Side-chain requirements of a minibinder against the toxin HicA

The site on the toxin HicA confronts a binder with a largely polar, positively charged surface. Lysines, arginines and histidines are spread over strands, loops and a helical segment, with few nonpolar side chains among them, and polar groups that lose their water on burial need new partners. The binder is an 83-residue helical minibinder. All structures and outcomes described here are computed, and none rests on a binding measurement.

Target sequence: MNDEKLPILRPLELINALERIGFENTRKSKGSHFRYCHPDGRKTTVPVHKGKTIGRGLLRKILKDVNISVSELKKHL

Starting binder sequence: MSAREELKKVMEEMIRNLERGNTKYVSEWIDFLEDFADNNADDKKLYDLADDLIDAFQDFMGGYISIKEVAEKVRKVYEKNLQ

This is the structural model for those sequences.
């Protein structure tokens, strides 16, 4: 029931989904990561590594940070 | 306690755990570092240190580097800038 399969995502796909949910980029680090914040106070950081998908452990952390289920994320992909 | 001293103490905890193979708290350390960077945006040196550490921990969580590699990066930052 709660054991949904994580999608394999490139960073731009995750970023687009977060933006459709209402997250905005508020800060760019000098590294390879971008800060995303929602008006309701939710926030996370998304890494953008050239040519790489987001690792499963990191995707789980991001979804936990933003309190978004895999099912909800998929609606915005 | 100053922001620099706070970061130093937390990094000592990071080093102790990572060198023993304990990665249980990496997500919490990222959360701390993100808040630290936000709270210290006016101090470029401290901001850049936190930013570099966030990159390293995210690389570890993403599977791009090993625990040995992230431990080495964290220790290098600590020794170069805080010790």
């Amino acid at each position: 029931m709660n054991d949904e399969k994580l999608p394999i995502l490139r960073p731009l796909e995750l970023i687009n989904a977060l933006e459709r949910i209402g997250f905005e980029n508020t800060r760019k680090s000098k590294g390879s990561h971008f800060r995303y914040c929602h008006p309701d106070g939710r926030k996370t950081t998304v890494p953008v590594h050239k040519g790489k998908t987001i690792g499963r452990g990191l995707l789980r952390k991001i979804l936990k940070d933003v309190n978004i289920s895999v099912s909800e994320l998929k609606k915005h992909l | 306690m100053s922001a620099r001293e706070e970061l130093k103490k937390v990094m000592e905890e990071m080093i102790r755990n990572l060198e023993r193979g304990n990665t249980k708290y990496v997500s919490e350390w990222i959360d701390f570092l993100e808040d630290f960077a936000d709270n210290n945006a006016d101090d470029k040196k401290l901001y850049d240190l936190a930013d570099d550490l966030i990159d390293a921990f995210q690389d570890f969580m993403g599977g791009y580097i090993s625990i040995k590699e992230v431990a080495e990066k964290v220790r290098k930052v600590y020794e170069k800038n805080l010790q």

At the start, helix 2 of the binder faces target R27, R35, K43, T45 and K61. Helix 3 runs from target R27 past H33 to L58, and the following loop meets target H49, K52 and T53. Each variant is made from, and compared with, the parent sequence, meaning the best design up to that point.

Variant 1. D51T makes no appreciable difference to the prediction. Binder D51, in helix 3, lies against target S29 and hydrogen-bonds to target H33 and the K30 backbone. Threonine loses both bonds but rests against S29 and H33, while binder D38 gains a salt bridge to target K43. These changes may offset one another, and D51 is kept.

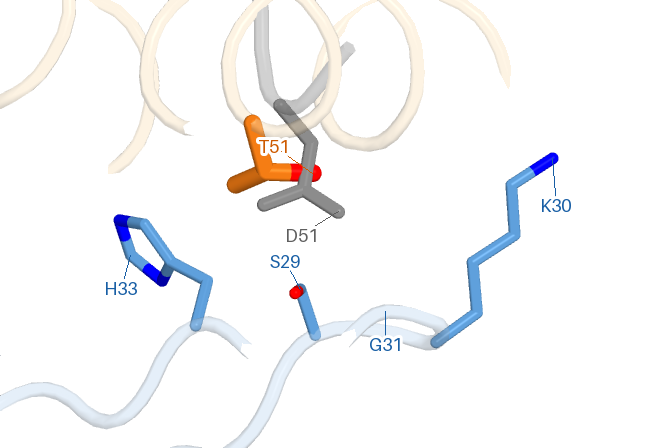
D51T near target S29, K30 and H33, with the old side chain in gray, the new one in orange and target residues in blue. Only one of the repeated predictions is pictured each time, with dashes for its possible hydrogen bonds; the text goes by what most predictions agree on, which may be fewer bonds.

Variant 2. Y64S is neutral in the calculation. The binder's loop tyrosine lies against target H49 and K52 and hydrogen-bonds to the T53 backbone. Serine only grazes K52, and the bond from binder D59 to target H49 also disappears. The contacts do not explain why these losses are tolerated. Y64 stays.

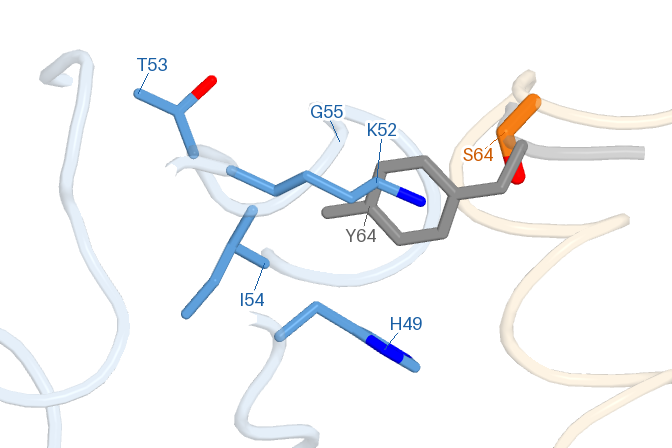
Y64S beside target H49, K52 and T53.

Variant 3. M61R is expected to hurt. Binder M61, in helix 3, sits against target L58 and K61, whereas arginine cannot be placed reliably. A positive charge plausibly suits neither the leucine nor the lysine, and the mutation is dropped.

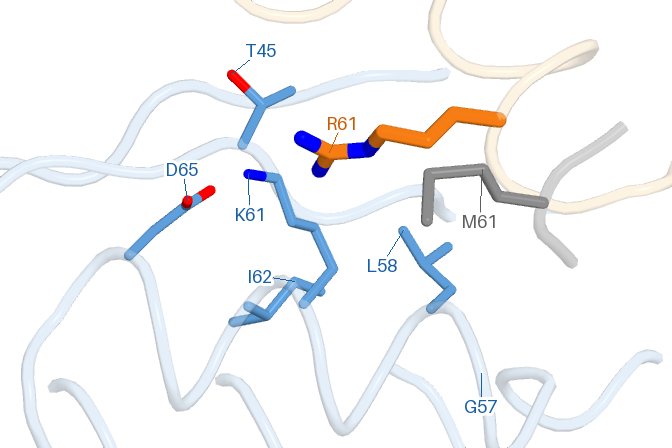
M61R with target G57, L58, K61 and D65.

Variant 4. M61N is disfavored by the calculation. The model again gives no dependable placement. Because asparagine is uncharged, repulsion cannot account for both results, and the likelier common cause is loss of methionine's nonpolar contact with target L58 and K61. Methionine is retained.

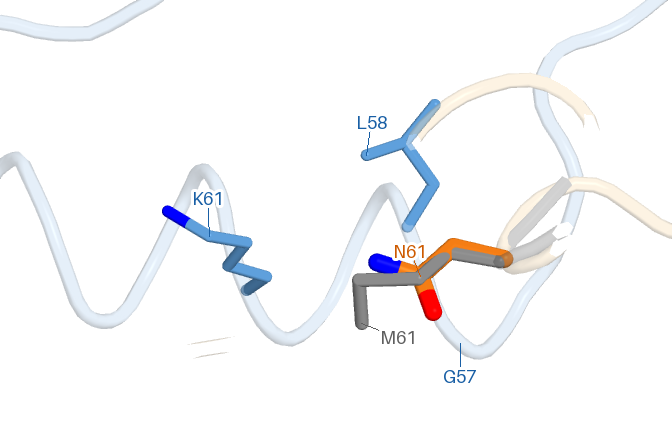
M61N laid onto the pose of the parent sequence, near target G57, L58 and K61.

Variant 5. D51S leaves the prediction essentially unchanged. Serine gives up the aspartate's hydrogen bonds and only brushes target S29 and H33. Together with the threonine result, this suggests that those bonds contribute little net benefit in this parent sequence, which remains as it is.

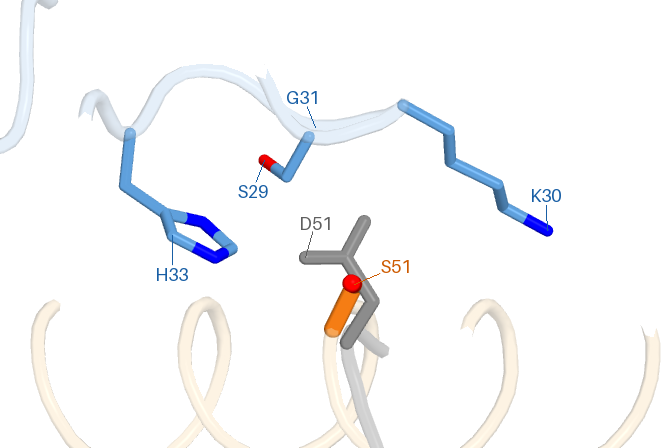
D51S next to target S29, K30, G31 and H33.

Variant 6. Y47R is strongly favored by the calculation. Binder Y47, in helix 3, lies along target R27 and hydrogen-bonds to it. Arginine keeps the packing but loses the bond and brings two positive charges together. Binder D51 now forms a salt bridge with R27, while the bridges from binder D38 to R27 and binder D52 to target K30 are lost. The D51 carboxylate may stabilize the adjacent arginines, though the contacts do not fully explain so large a gain. Y47R enters the parent sequence.

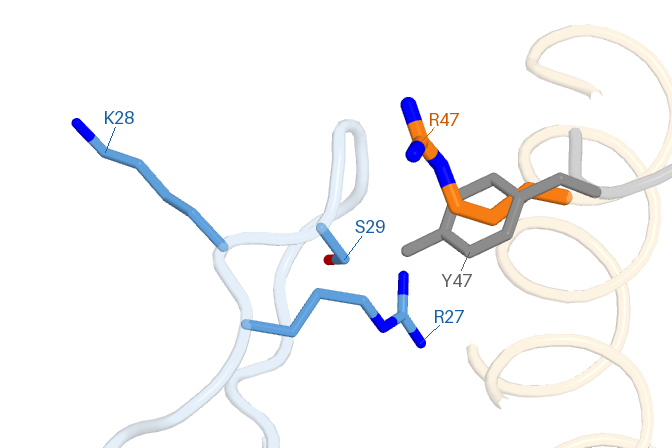
Y47R alongside target R27, K28 and S29.

Variant 7. I54N is expected to help. Binder I54, in helix 3, rests on target H33, while asparagine makes only a glancing contact with target T45. Nearby, binder D55 gains hydrogen bonds to target S29 and the G31 backbone, and binder D48 exchanges packing against target K30 for a salt bridge. Binder E34 loses its bridge to target R35, and binder D51 its bond to H33. The benefit seems indirect, with removal of the branched side chain perhaps letting helix 3 settle against the target loop. I54N is carried forward.

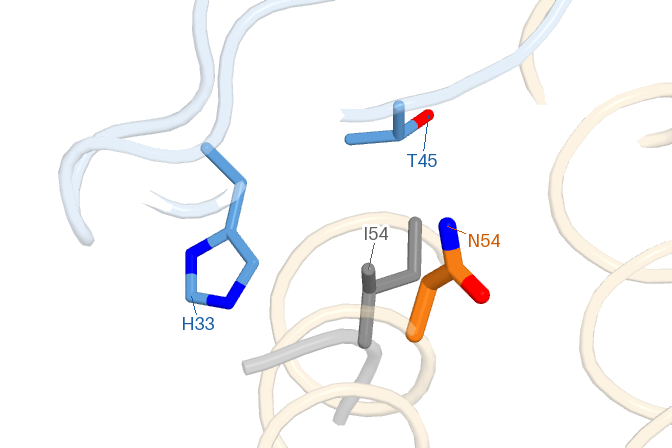
I54N with target H33 and T45.

Variant 8. G62N is strongly disfavored. Binder G62, in helix 3, scarcely contacts target G55 and L58. Asparagine adds a hydrogen bond to the G55 backbone and presses against L58, but distant salt bridges rearrange. Binder E34 and D35 gain bridges to target R35, binder D38 trades target K43 for R27, and binder D48 loses target K30. A side chain here may shift the whole binder at a cost that the new contacts cannot repay. Glycine stays.

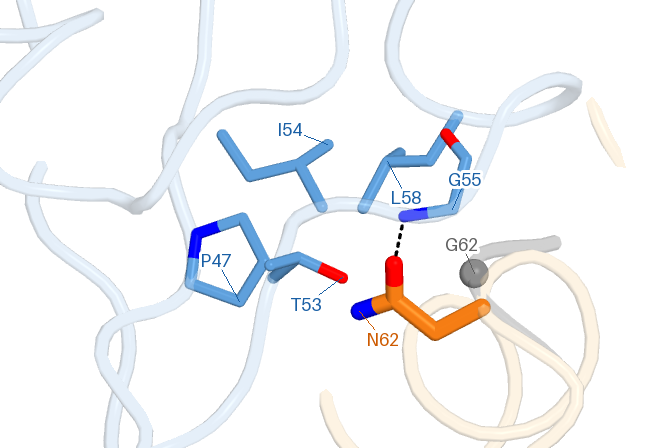
G62N near target T53, I54, G55 and L58.

Variant 9. D31E is expected to hurt considerably. Binder D31, in helix 2, forms a salt bridge with target K61 while lying close to target D65. Glutamate loses the bridge yet remains near the like charge, and a restored bridge from binder E34 to target R35 does not compensate. The extra methylene probably carries the carboxylate out of position, and D31 is retained.

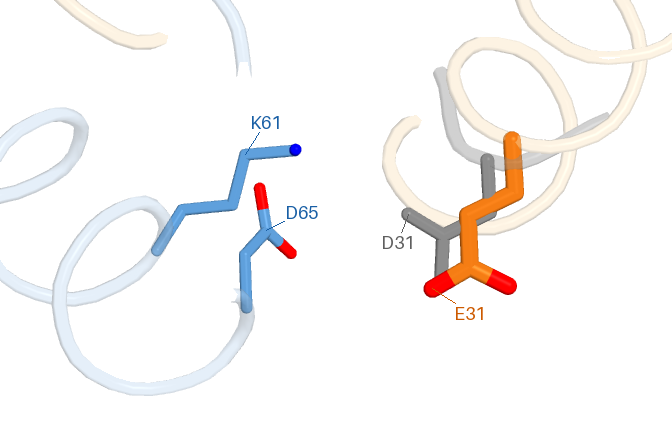
D31E with target K61 and D65.

Variant 10. For D59Y, the calculation is strongly unfavorable. Binder D59, in helix 3, hydrogen-bonds to both H33 and H49 of the target in the parent sequence. The placement of tyrosine is uncertain, but a bulky ring is unlikely to link two histidines as a compact carboxylate does. The mutation is discarded.

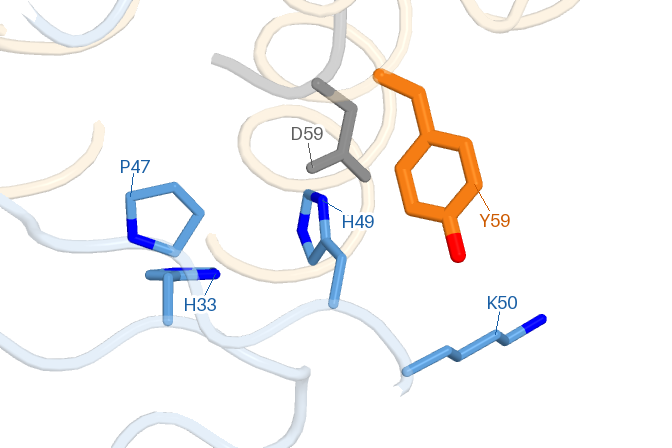
D59Y among target H33, P47, H49 and K50.

Variant 11. G62I is heavily disfavored. No trustworthy geometry emerges for isoleucine. Since a polar and a nonpolar replacement both fare badly, the space beside target G55 and L58 may be too tight for either, or the binder backbone may need glycine's flexibility near the end of the helix. G62 remains.

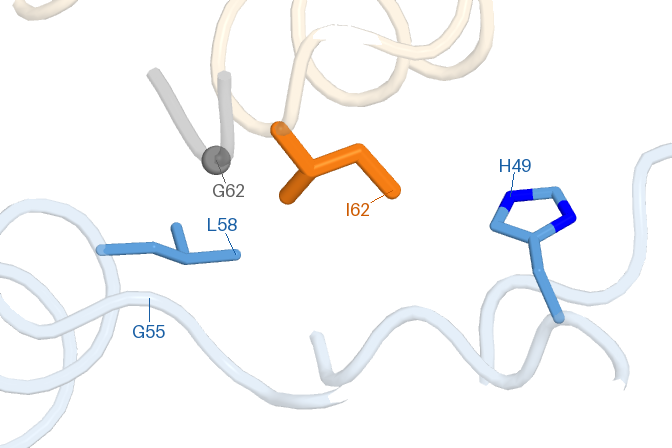
G62I beside target H49, G55 and L58.

Variant 12. M61Y is expected to hurt substantially. In the current parent sequence, binder M61 contacts target L58 and K61 and shares a main-chain hydrogen bond with L58. Tyrosine keeps the packing and extends it to target G57, but that bond is lost. Binder Q58 also leaves L58, and binder Y64 loses a bond to the target G55 backbone. The rigid ring may wedge this region apart where flexible methionine fits, and it is not adopted.

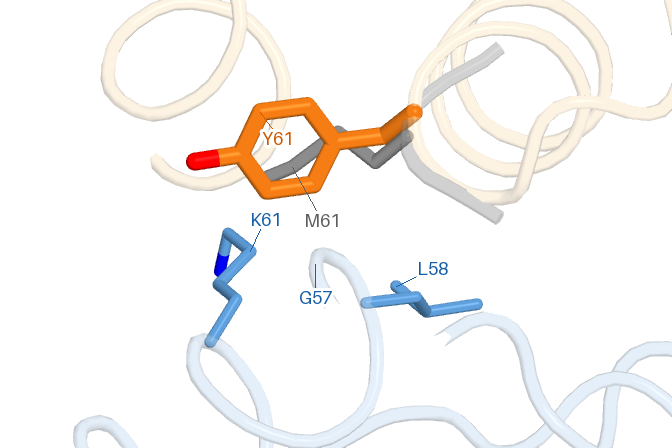
M61Y with target G57, L58 and K61.

Variant 13. Y64E is disfavored by a wide margin. Binder Y64 now bonds to the backbone of both target T53 and G55 while lying against H49 and K52. Glutamate keeps only K52, with which it forms a salt bridge, and binder E34 regains its bridge to target R35. Serine is tolerated in an earlier parent sequence, so loss of the ring is an incomplete explanation. A charge may be costly beside this backbone, or tyrosine may matter more once it also reaches G55. Y64 is kept.

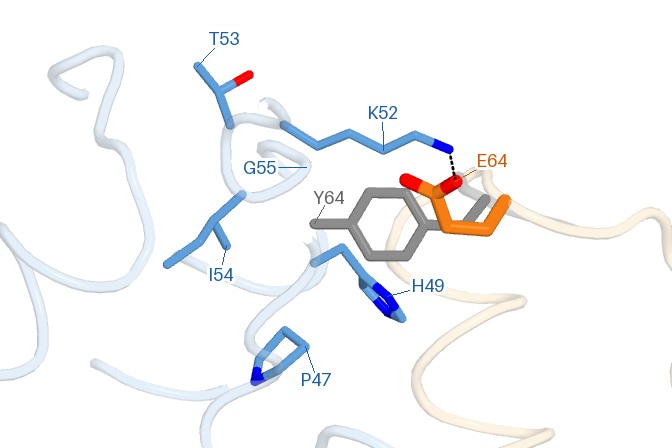
Y64E near target H49, K52, T53 and G55.

Variant 14. Q58G is expected to hurt. Binder Q58, in helix 3, fits against target H33, T45 and L58. Glycine hardly reaches H33 or L58, and binder D55 loses a hydrogen bond to H33. The mutation probably leaves a gap in the middle of the interface and may also weaken the helix, so glutamine stays.

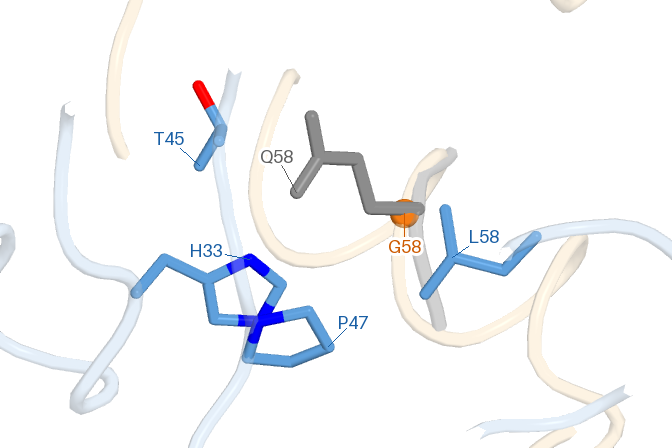
Q58G with target H33, T45, P47 and L58.

Variant 15. E34Q is favored by the calculation. Binder E34, in helix 2, lies against target R35 and hydrogen-bonds to T45, but in this parent sequence it has no salt bridge and sits near target D65. Glutamine keeps both contacts, removes the repulsion, and adds hydrogen bonds to the T45 backbone and from its own backbone to R35. Binder Q58 also gains a bond to the T45 backbone. A neutral amide, able to donate as well as accept, appears to suit this spot better than a carboxylate. E34Q joins the parent sequence.

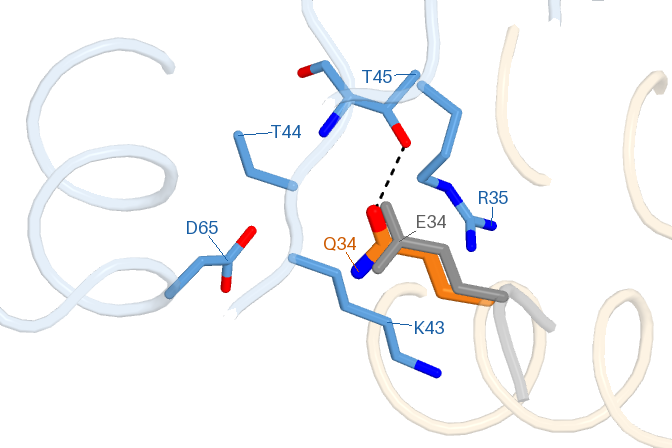
E34Q among target R35, K43, T45 and D65.

Variant 16. D59W is strongly disfavored. Tryptophan keeps a hydrogen bond and packing with target H49 and reaches target K52, but loses the aspartate's bond to H33. Farther away, binder S27 leaves target K61, binder Q34 loses its bond to the target T45 backbone, and binder D55 its bond to target S29. As with tyrosine, the ring seems too large, here disturbing both binder helices at the interface. D59 is retained.

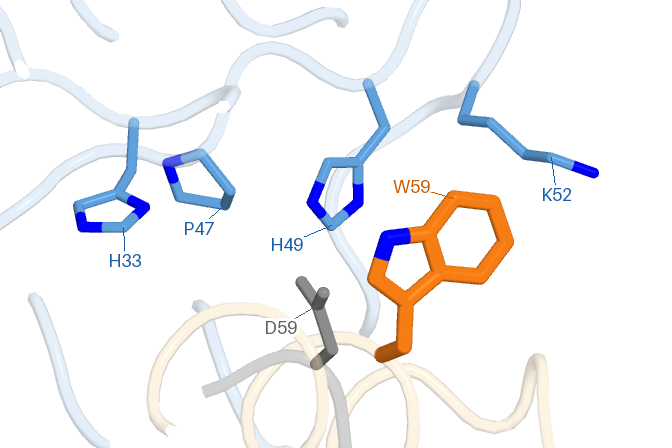
D59W near target H33, H49 and K52.

The best design overall is variant 15, which carries E34Q+Y47R+I54N. The calculation strongly favors it over the starting design and models its interface with confidence.

Final binder sequence: MSAREELKKVMEEMIRNLERGNTKYVSEWIDFLQDFADNNADDKKLRDLADDLNDAFQDFMGGYISIKEVAEKVRKVYEKNLQ

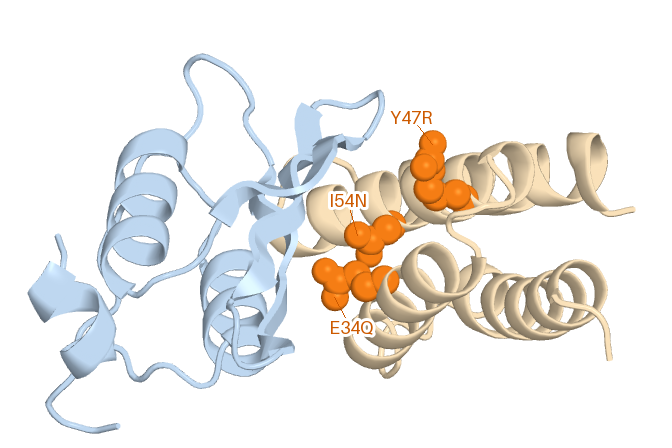
The whole final complex, with the target in pale blue, the binder in pale orange and the side chains of E34Q+Y47R+I54N as orange spheres.

Against HicA, the predictions favor acidic side chains that each reach a partner. Binder D31 pairs with target K61, D35 with K43, D38 with R35 and K43, D48 with K30, and D51 with R27. Binder D55 hydrogen-bonds to target S29 and G31, and binder D59 links target H33 and H49. Opposite charge alone is a poor guide, however. Neutral glutamine is preferred at binder position 34, near target T45 and D65, and arginine at position 47, against target R27 with an acid close by.

Around target L58, the predictions favor a close fit, with binder Q58 filling the center, a flexible nonpolar methionine at 61 and glycine at 62. Asparagine is preferred to isoleucine at binder position 54, and tyrosine at 64 engages the target loop, although serine is tolerated there in the starting design. The binder changes predicted to be worth avoiding are a longer acid at 31, removal of the side chain at 58, aromatic rings at 59 or 61, polar or charged residues at 61, added bulk at 62 and glutamate at 64.